User: Which surface does this antibody Fv cover on its target, the bacterial UPF0235 protein A2Z13_02755?

Target: MTGTSAAFSVRVLPRSAREEVAGIAGDAVRIRLKAPAVENRANEALVRFLSRALGVPCGQVELLAGQRTRHKVVRIHGMSREEIFRRLGLEQPPDQAASLR

Starting design: VH: DVQLQESGPSLVKPSQTLSLTCSVTGDDVTDEMWSWIRKFPGNRLEYMGYVDGRGSTNYNPSLKSRISITRDTSKNQYYLDLNSVTTEDTATYYCANHFGDYWGQGTLVTVSA VL: DIVLTQSPATLSVTPGNSVSLSCRASQSVDELFHWYQQKSHESPRLLIKFIDWRLSGIPSRFSGSGSGTDFTLSINSVETEDFGMYFCQQGYNQPLTFGGGTKLEIK

Computed backbone of the complex, before any changes:
């Protein structure tokens, strides 16, 4: 069975008191990490955080770009973007603009 | 709220160096990868290259030894230098972050005698 | 360089009708494929990232689809503010490249 995968943008907030999803701003999911802004440590911390938050093995979390910056691109194997956002607490209600009439 | 603003000359003579500045507000220039893109007459877009937060660069091979992208962290700016310009370098030049979320307004640079 | 070929070059449409814009890549670009809009006298504006992720503030009438080498931007019920240029862009290989653009104009 071919798996679904999805990529999305992340903005890492390093040296935080706790590790958490801090919402979505524009085109990036903001993620607080305790790790310092050293590229390998931040990347490793991000992979571990997403693995735990999404309930997937670390091997299914792939860093596609931004290895050397706080703005990164991540891919999750075996999960749709809709499901990823739901598990991260970023799911929005259905299109409410149409119901305002 | 991140904002980018290009500045520099609008007219450059052939064989000279085109030099542009991008001023960044709302983000630290060391926190993103910063790019230059240009749009030629006829609507063709060309990605020129980027500089990262540590000062490392990656350039479009078509521009090779003519291009230099640098930054000044104390001024929160990054720069484009394009050497030995010809009329074929006439374009609108944009600064933007590498991932395309933020763009400056663009500046038209005409290369003519 | 990865060549992105957009078609058609110009697409004339009456507001209220739906359109599809095509972009074909010379090799697979995986999911690192994006759509921009550029209206007259404005900078490019990112609409959709990673094939189908519509960004915040982009109207729901825009959607992206495709995979591998064939990608589509769909605009359902075109509005007058949608006229302008549309560019695809790949982020898979350096140098990053853009398609030649599709001009969406009023019929």
């Amino acid at each position: 069975m071919t798996g679904t995968s999805a990529a999305f943008s992340v903005r890492v907030l390093p040296r935080s008191a706790r590790e958490e999803v801090a919402g979505i701003a524009g085109d990036a999911v903001r993620i607080r990490l305790k790790a310092p802004a050293v590229e390998n440590r931040a990347n490793e911390a991000l992979v571990r955080f997403l693995s735990r938050a999404l309930g997937v093995p670390c091997g299914q979390v792939e860093l596609l770009a931004g290895q050397r910056t706080r703005h990164k691109v991540v891919r999750i194997h075996g999960m749709s973007r809709e499901e990823i956002f739901r598990r991260l607490g970023l799911e929005q209600p259905p299109d409410q603009a149409a119901s305002l009439r | 709220d991140v904002q980018l603003q290009e500045s520099g000359p609008s007219l450059v003579k052939p064989s000279q160096t085109l030099s542009l500045t991008c001023s960044v507000t709302g983000d630290d220039v060391t926190d993103e990868m910063w790019s230059w893109i240009r749009k030629f007459p006829g609507n063709r877009l060309e990605y020129m290259g980027y500089v990262d937060g540590r000062g490392s660069t990656n350039y479009n091979p078509s521009l090779k030894s003519r291009i230099s992208i640098t930054r000044d962290t104390s001024k929160n700016q990054y720069y484009l230098d394009l050497n030995s310009v010809t009329t074929e370098d006439t374009a609108t030049y944009y600064c933007a972050n590498h991932f395309g979320d933020y763009w400056g307004q663009g500046t038209l640079v005409t290369v003519s005698a | 360089d990865i060549v992105l070929t957009q078609s058609p070059a110009t697409l004339s449409v009456t507001p209220g009708n739906s359109v599809s814009l095509s972009c074909r890549a010379s090799q697979s670009v995986d999911e690192l494929f994006h759509w921009y809009q550029q209206k007259s006298h404005e900078s490019p504006r990112l609409l959709i990232k990673f094939i189908d992720w519509r960004l915040s503030g982009i109207p729901s009438r825009f959607s992206g689809s495709g995979s591998g080498t064939d990608f589509t931007l769909s605009i359902n019920s075109v509005e007058t503010e949608d006229f302008g240029m549309y560019f695809c862009q790949q982020g898979y290989n350096q140098p990053l490249t853009f398609g030649g653009g599709t001009k969406l104009e009023i019929k």

Expert: It covers a sheet face bearing the target's A7, F8, H71 and V73, bordered by D27, R11, R68, R70, R75 and R81. All structures and outcomes here are computed, not measured. Numbering is sequential along each chain. Binder residues are marked heavy or light, and the rest are the target's. Each trial modifies the incumbent, the best design so far.

User: The first trial is heavy D101K/light W53Q. Heavy D101 sits near the like-charged D27, and light W53 packs against F8, I24, D27, R81 and F85. How does predicted affinity compare?

Expert: It falls short of the starting design. The lysine pairs with D95, but the glutamine keeps only R81, and in the shifted pose light D52 loses its R81 salt bridge. Losing the tryptophan's broad surface may outweigh the new charge pair.

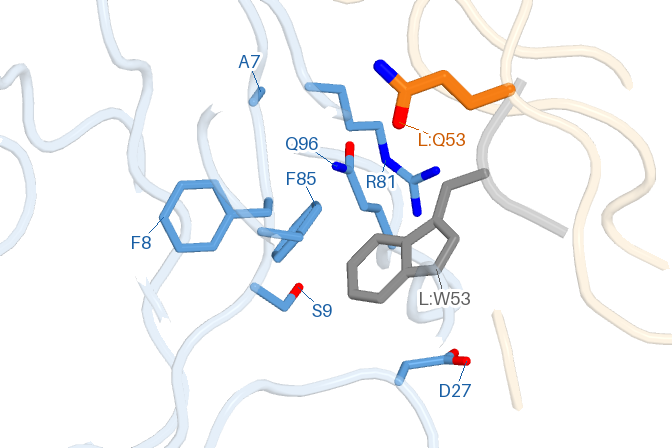
Light W53Q is shown near F8, R81 and F85, with the old side chain gray, the new one orange and target residues blue. The close-ups each come from a single predicted structure, whose polar contacts are dashed; the description keeps to bonds found in a majority of the models.

User: Take heavy D31N/R54Y with light E31L. Heavy D31 pairs with R11 and R70, heavy R54 lies near R68, and light E31 bonds to S5, A7 and R75. Predicted gain, loss or no change?

Expert: Gain, and this becomes the incumbent. The asparagine makes only faint contact, the tyrosine rests on R68, and the leucine covers A6 and A7. Relieved repulsion and added nonpolar contact could each offset the lost salt bridges.

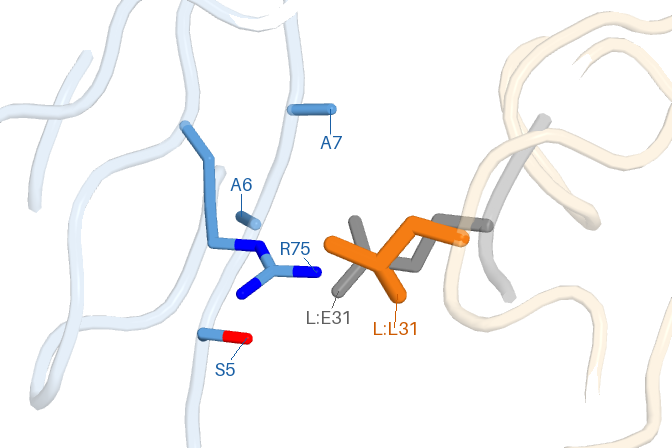
Light E31L is shown with S5, A6, A7 and R75.

User: Heavy G53 grazes R68 and T69, light D52 pairs with R81, and light S56 hydrogen-bonds to D27. What does heavy G53N with light D52N/S56F do to predicted affinity?

Expert: Reduces it sharply. No reliable pose emerges, so new contacts are unknown. Removing the charge facing R81 or the hydroxyl beside D27 could be responsible.

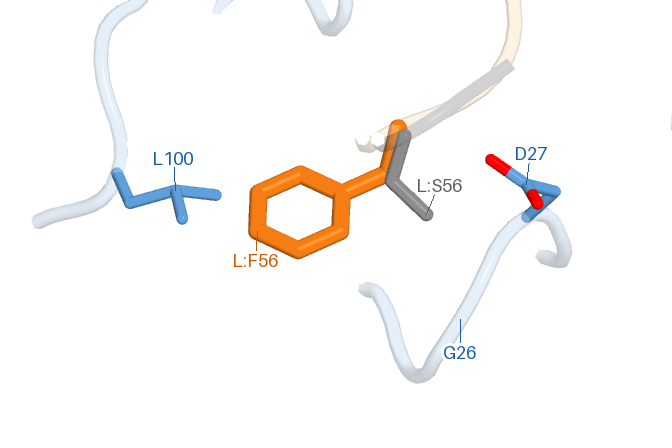
Light S56F is overlaid on the earlier pose beside G26 and D27.

User: Heavy T30 only brushes T69, and light L32 brushes L64 and V73. How does heavy T30N/light L32F compare with the incumbent?

Expert: It is predicted to fall short. The asparagine stays peripheral and the phenylalanine settles against L64. These contacts do not explain the decline.

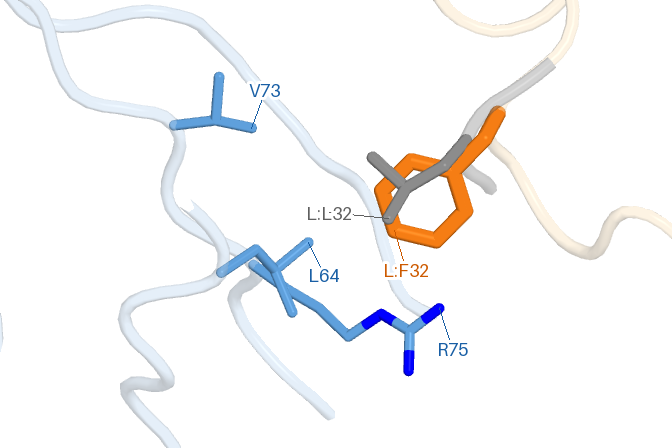
Light L32F is shown with L64, V73 and R75.

User: Heavy M33 skims G66 and T69, while heavy Y54 rests on R68. Gain, loss or no change from heavy M33Y/Y54Q?

Expert: Essentially no predicted change, so the incumbent stays. The new tyrosine covers G66, R68 and T69, and the glutamine hydrogen-bonds to R68 and the V38 backbone. Light L31 loses A7, perhaps offsetting those additions.

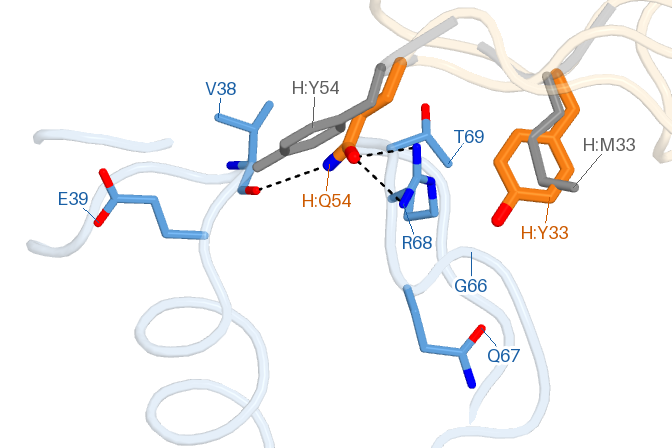
Heavy M33Y/Y54Q is shown with V38, G66, R68 and T69.

User: Heavy N31 lies loosely by R70, heavy Y54 on R68, light W53 on F8, D27, R81 and F85, and light L55 on D27. What does heavy N31D/Y54E with light W53Q/L55I do to affinity?

Expert: Reduces it, in the prediction. The new acids pair with R70 and R68, and the isoleucine keeps D27. The glutamine bonds to A7 and R81 but leaves F8 and F85, and light D52 again loses its salt bridge. Polar bonds seem a poor substitute for the large ring.

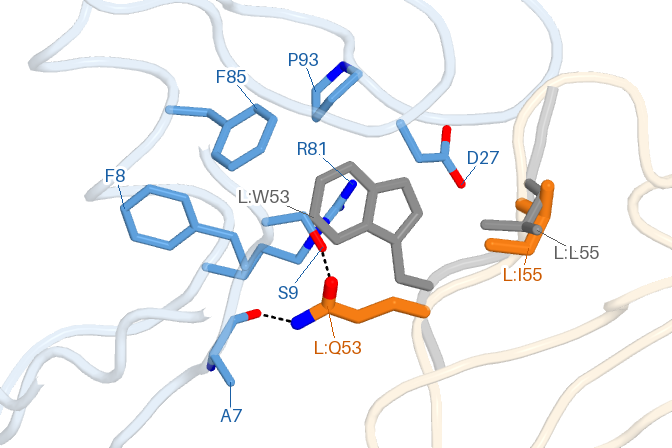
Light W53Q/L55I is shown with F8, D27, R81 and F85.

User: Consider heavy Y54H/S56A with light L32V/K49Y. Heavy Y54 and S56 lie at R68, light L32 skims L64 and V73, and light K49 hydrogen-bonds to S9 and the D27 backbone. How does it compare?

Expert: It falls far short in predicted affinity. The Fv adopts a different pose, with the histidine near P14 and R15, the alanine out of steady contact and the valine on T69. The tyrosine keeps S9 but not D27, so the lysine may help hold the orientation.

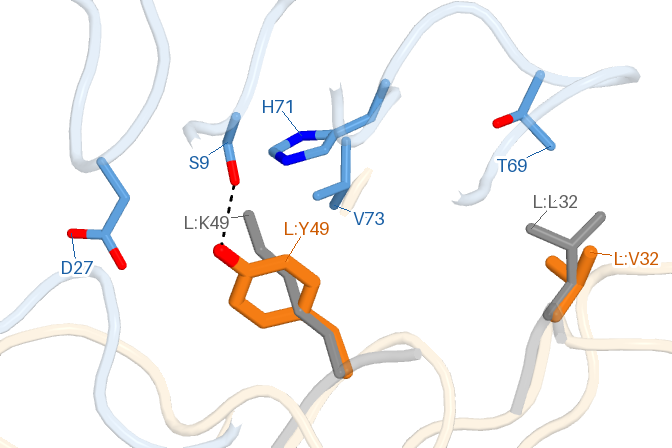
Light K49Y/L32V is shown near S9, D27 and T69, with the old binder overlaid on the new pose.

User: Light F50 packs against A7, F8 and V73, with a backbone hydrogen bond to R81, and light L32 grazes L64 and V73. Gain, loss or no change from light L32Y/F50L?

Expert: A large predicted loss. The tyrosine packs against L64 and bonds to its backbone, but the leucine loses F8 and R81. It may fill this patch less well than a flat aromatic ring.

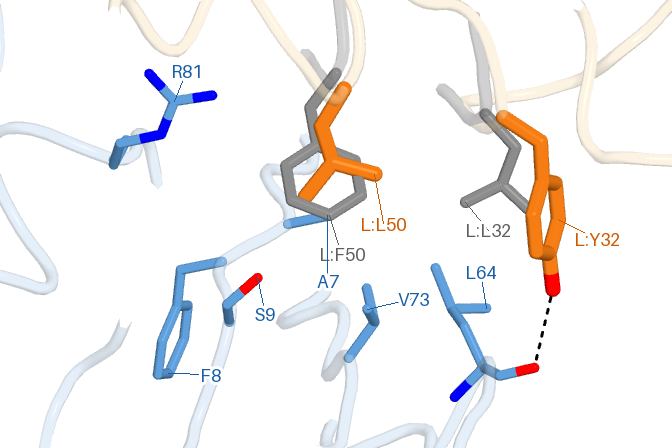
Light L32Y/F50L is shown with A7, F8, L64 and V73.

User: Heavy N97 brushes H71, light L32 and F50 sit as before, and light L55 rests on D27. What does heavy N97S with light L32V/F50M/L55S do to predicted affinity?

Expert: Reduces it. Heavy S97 and light V32 make no lasting contact, while light S55 hydrogen-bonds to D27. Methionine, like leucine, keeps A7 and V73 but misses F8 and R81, again suggesting that the ring matters.

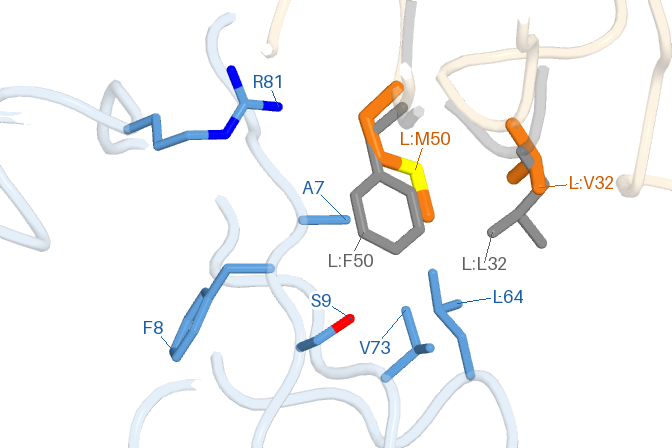
Light L32V/F50M is shown with A7, F8, L64 and V73.

User: Heavy D52 pairs with R68, heavy Y54 rests on it, and light D52 pairs with R81. How does heavy D52W/Y54M with light D52Y compare?

Expert: It is predicted to fall far short, with no dependable pose. Bulky neutral rings replace acids facing arginines, a plausible cause, though no single change is isolated.

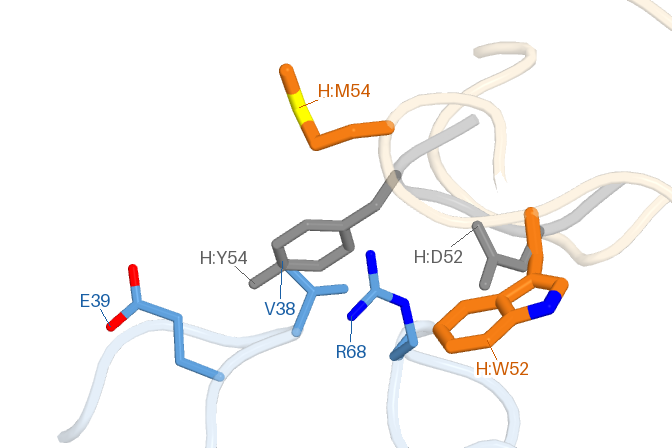
Heavy D52W/Y54M is overlaid on the earlier pose beside V38, E39 and R68.

User: Heavy T30 grazes T69, and light W53 spans F8, D27, R81 and F85. Gain, loss or no change from heavy T30S/light W53E?

Expert: A large predicted loss, with no trustworthy pose. The glutamate is the likelier cause, since it removes aromatic packing and would bring negative charge near D27.

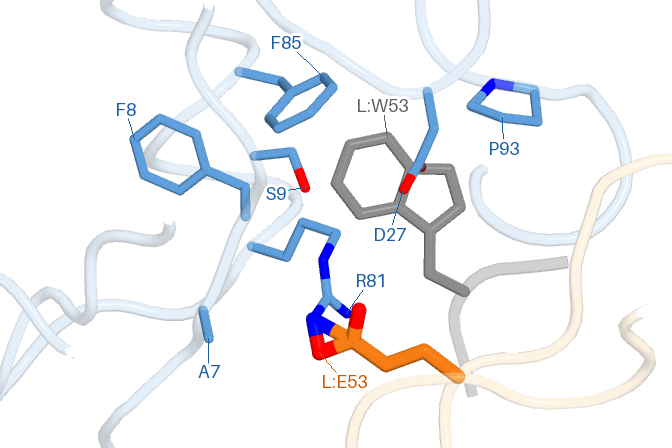
Light W53E is shown with F8, D27, R81 and F85.

User: Heavy S56 lies at the edge of R68, and light F50 covers A7, F8 and V73. What does heavy S56D/light F50S do to predicted affinity?

Expert: Reduces it greatly. The aspartate pairs with R68, but the serine hardly reaches A7, V73 or R81, and light K49 loses its bond to the D27 backbone. An added salt bridge apparently cannot make up for the uncovered nonpolar patch.

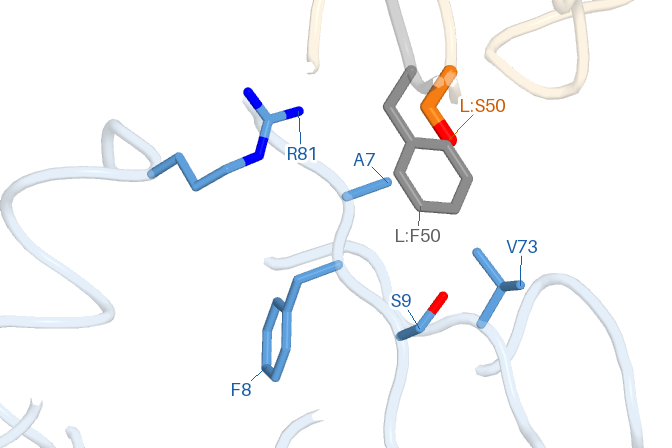
Light F50S is shown with A7, F8, V73 and R81.

User: Heavy N97 brushes H71, and heavy F99 packs against A65, H71 and V73. How does heavy N97Q/F99L compare?

Expert: It is predicted to outperform the incumbent and replaces it. The pose shifts, leaving the glutamine lightly touching R11 and H71 and the leucine grazing D27. Heavy E32 trades H71 for a salt bridge with R11, and heavy M33 settles on T69. That rearrangement may help, but the changed residues' own contacts do not explain the gain.

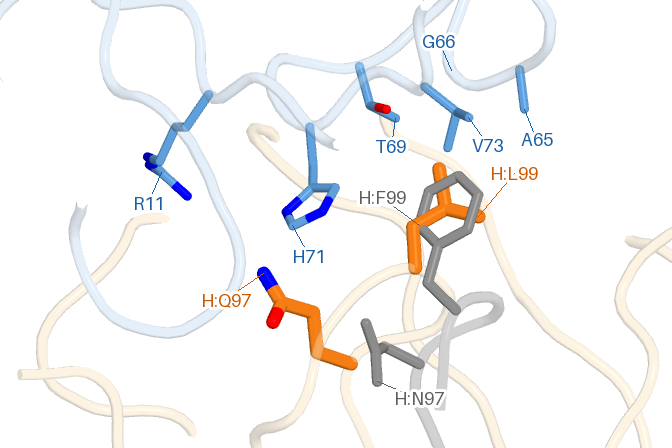
Heavy N97Q/F99L is shown with R11, A65, H71 and V73.

User: Heavy M33 now rests on T69, heavy H98 has no persistent contact, and heavy L99 grazes D27. Gain, loss or no change from heavy M33E/H98N/L99F?

Expert: A large predicted loss. The glutamate keeps T69 and the asparagine meets H71, but in the shifted pose the phenylalanine finds no stable partner and light F50 loses S9. Heavy H98 may support the loop's shape.

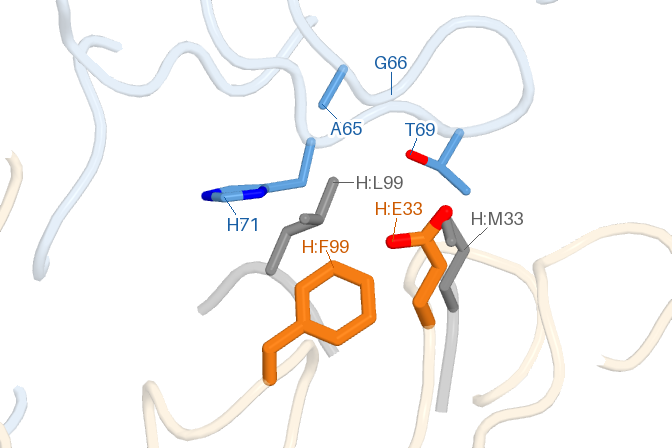
Heavy M33E/L99F is shown with A65, T69 and H71.

User: Heavy L99 and light L55 both lie at D27, the former only loosely. What does heavy L99F/light L55I do to predicted affinity?

Expert: Reduces it. The phenylalanine regains A65, H71 and V73, the isoleucine keeps D27, and light F50 loses S9. The contacts give no clear reason, and restoring the ring's packing does not guarantee a gain.

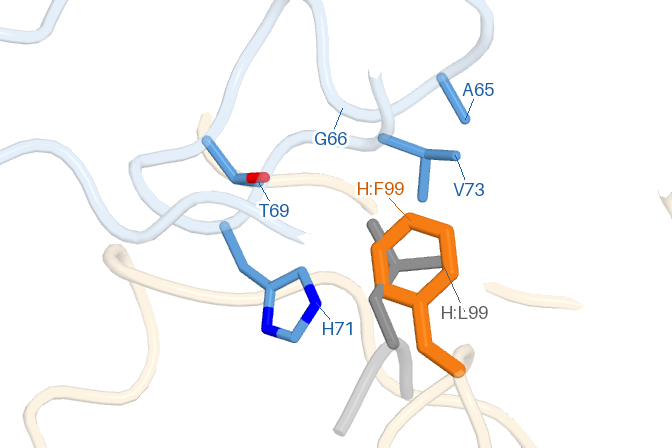
Heavy L99F is shown with A65, H71 and V73.

User: In the incumbent, heavy N31 bonds to R70, heavy G53 skims R68 and T69, heavy Y54 touches R68 and bonds to the E39 backbone, and light K49 engages S9 and D27. How does heavy N31L/G53W/Y54L with light K49R compare?

Expert: It falls far short in predicted affinity. The pose shifts, and the tryptophan spreads over A37 to E39 and R68 to R70. The leucines keep their packing but lose side-chain hydrogen bonds, and the arginine pairs with D27 but loses S9. The added bulk may displace better-fitting contacts.

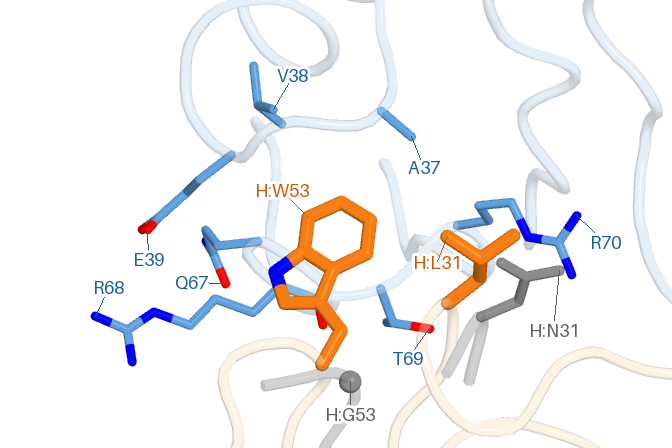
Heavy N31L/G53W is shown with V38, E39, R68 and R70.

User: Heavy M33 rests on T69, heavy L99 grazes D27, and heavy D101 and light L55 pack against D27. Gain, loss or no change from heavy M33E/L99F/D101H with light L55I?

Expert: A predicted gain, making this the incumbent. The glutamate keeps T69, the phenylalanine covers A65, H71 and V73, and the isoleucine keeps D27. The histidine lies on G26 and D27, while heavy Q97 bonds to H71 and light S56 to G26. Since heavy L99F/light L55I alone lost ground, heavy M33E, heavy D101H or both appear to tip the balance. Removing an acid beside D27 is plausible, although the earlier trial containing heavy D101K was a loss.

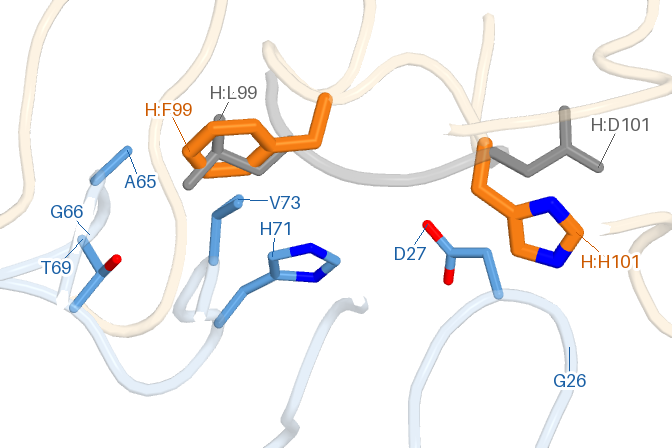
Heavy L99F/D101H is shown with G26, D27, A65, H71 and V73.

User: Which design is best overall?

Expert: That one, predicted to bind far better than the start, with a confidently modelled interface. It carries heavy D31N/M33E/R54Y/N97Q/D101H and light E31L/L55I, with heavy F99 restored.

Final design: VH: DVQLQESGPSLVKPSQTLSLTCSVTGDDVTNEEWSWIRKFPGNRLEYMGYVDGYGSTNYNPSLKSRISITRDTSKNQYYLDLNSVTTEDTATYYCAQHFGHYWGQGTLVTVSA VL: DIVLTQSPATLSVTPGNSVSLSCRASQSVDLLFHWYQQKSHESPRLLIKFIDWRISGIPSRFSGSGSGTDFTLSINSVETEDFGMYFCQQGYNQPLTFGGGTKLEIK

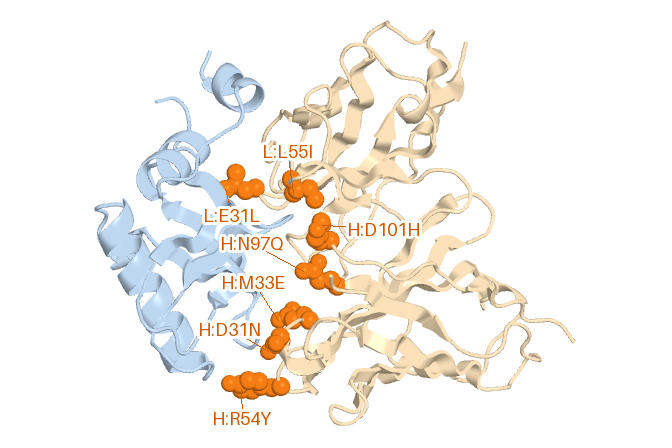
The final complex is shown with the target pale blue, the binder pale orange and side chains differing from the start as orange spheres.

User: What does this target want from a binder?

Expert: The predictions favor aromatic light F50 and W53 over the patch around A7, F8, V73 and F85, supported by light K49 at S9 and D27 and an acidic light D52 at R81. Every trial replacing one of these lost ground, though always alongside other changes.

Around that core, the best design places acids opposite arginines: heavy D27 and E32 at R11, heavy D52 at R68, and light D30 at R75. It has nonpolar light L31 on A6 and A7, heavy Y54 on R68, and polar heavy H101 and light S56 by G26 and D27. Heavy 99 accepts phenylalanine or leucine depending on the accompanying changes.

The predictions argue against shrinking the light-chain aromatics, placing like charges together, or replacing the small heavy G53, and against counting on extra peripheral salt bridges to rescue a weakened core.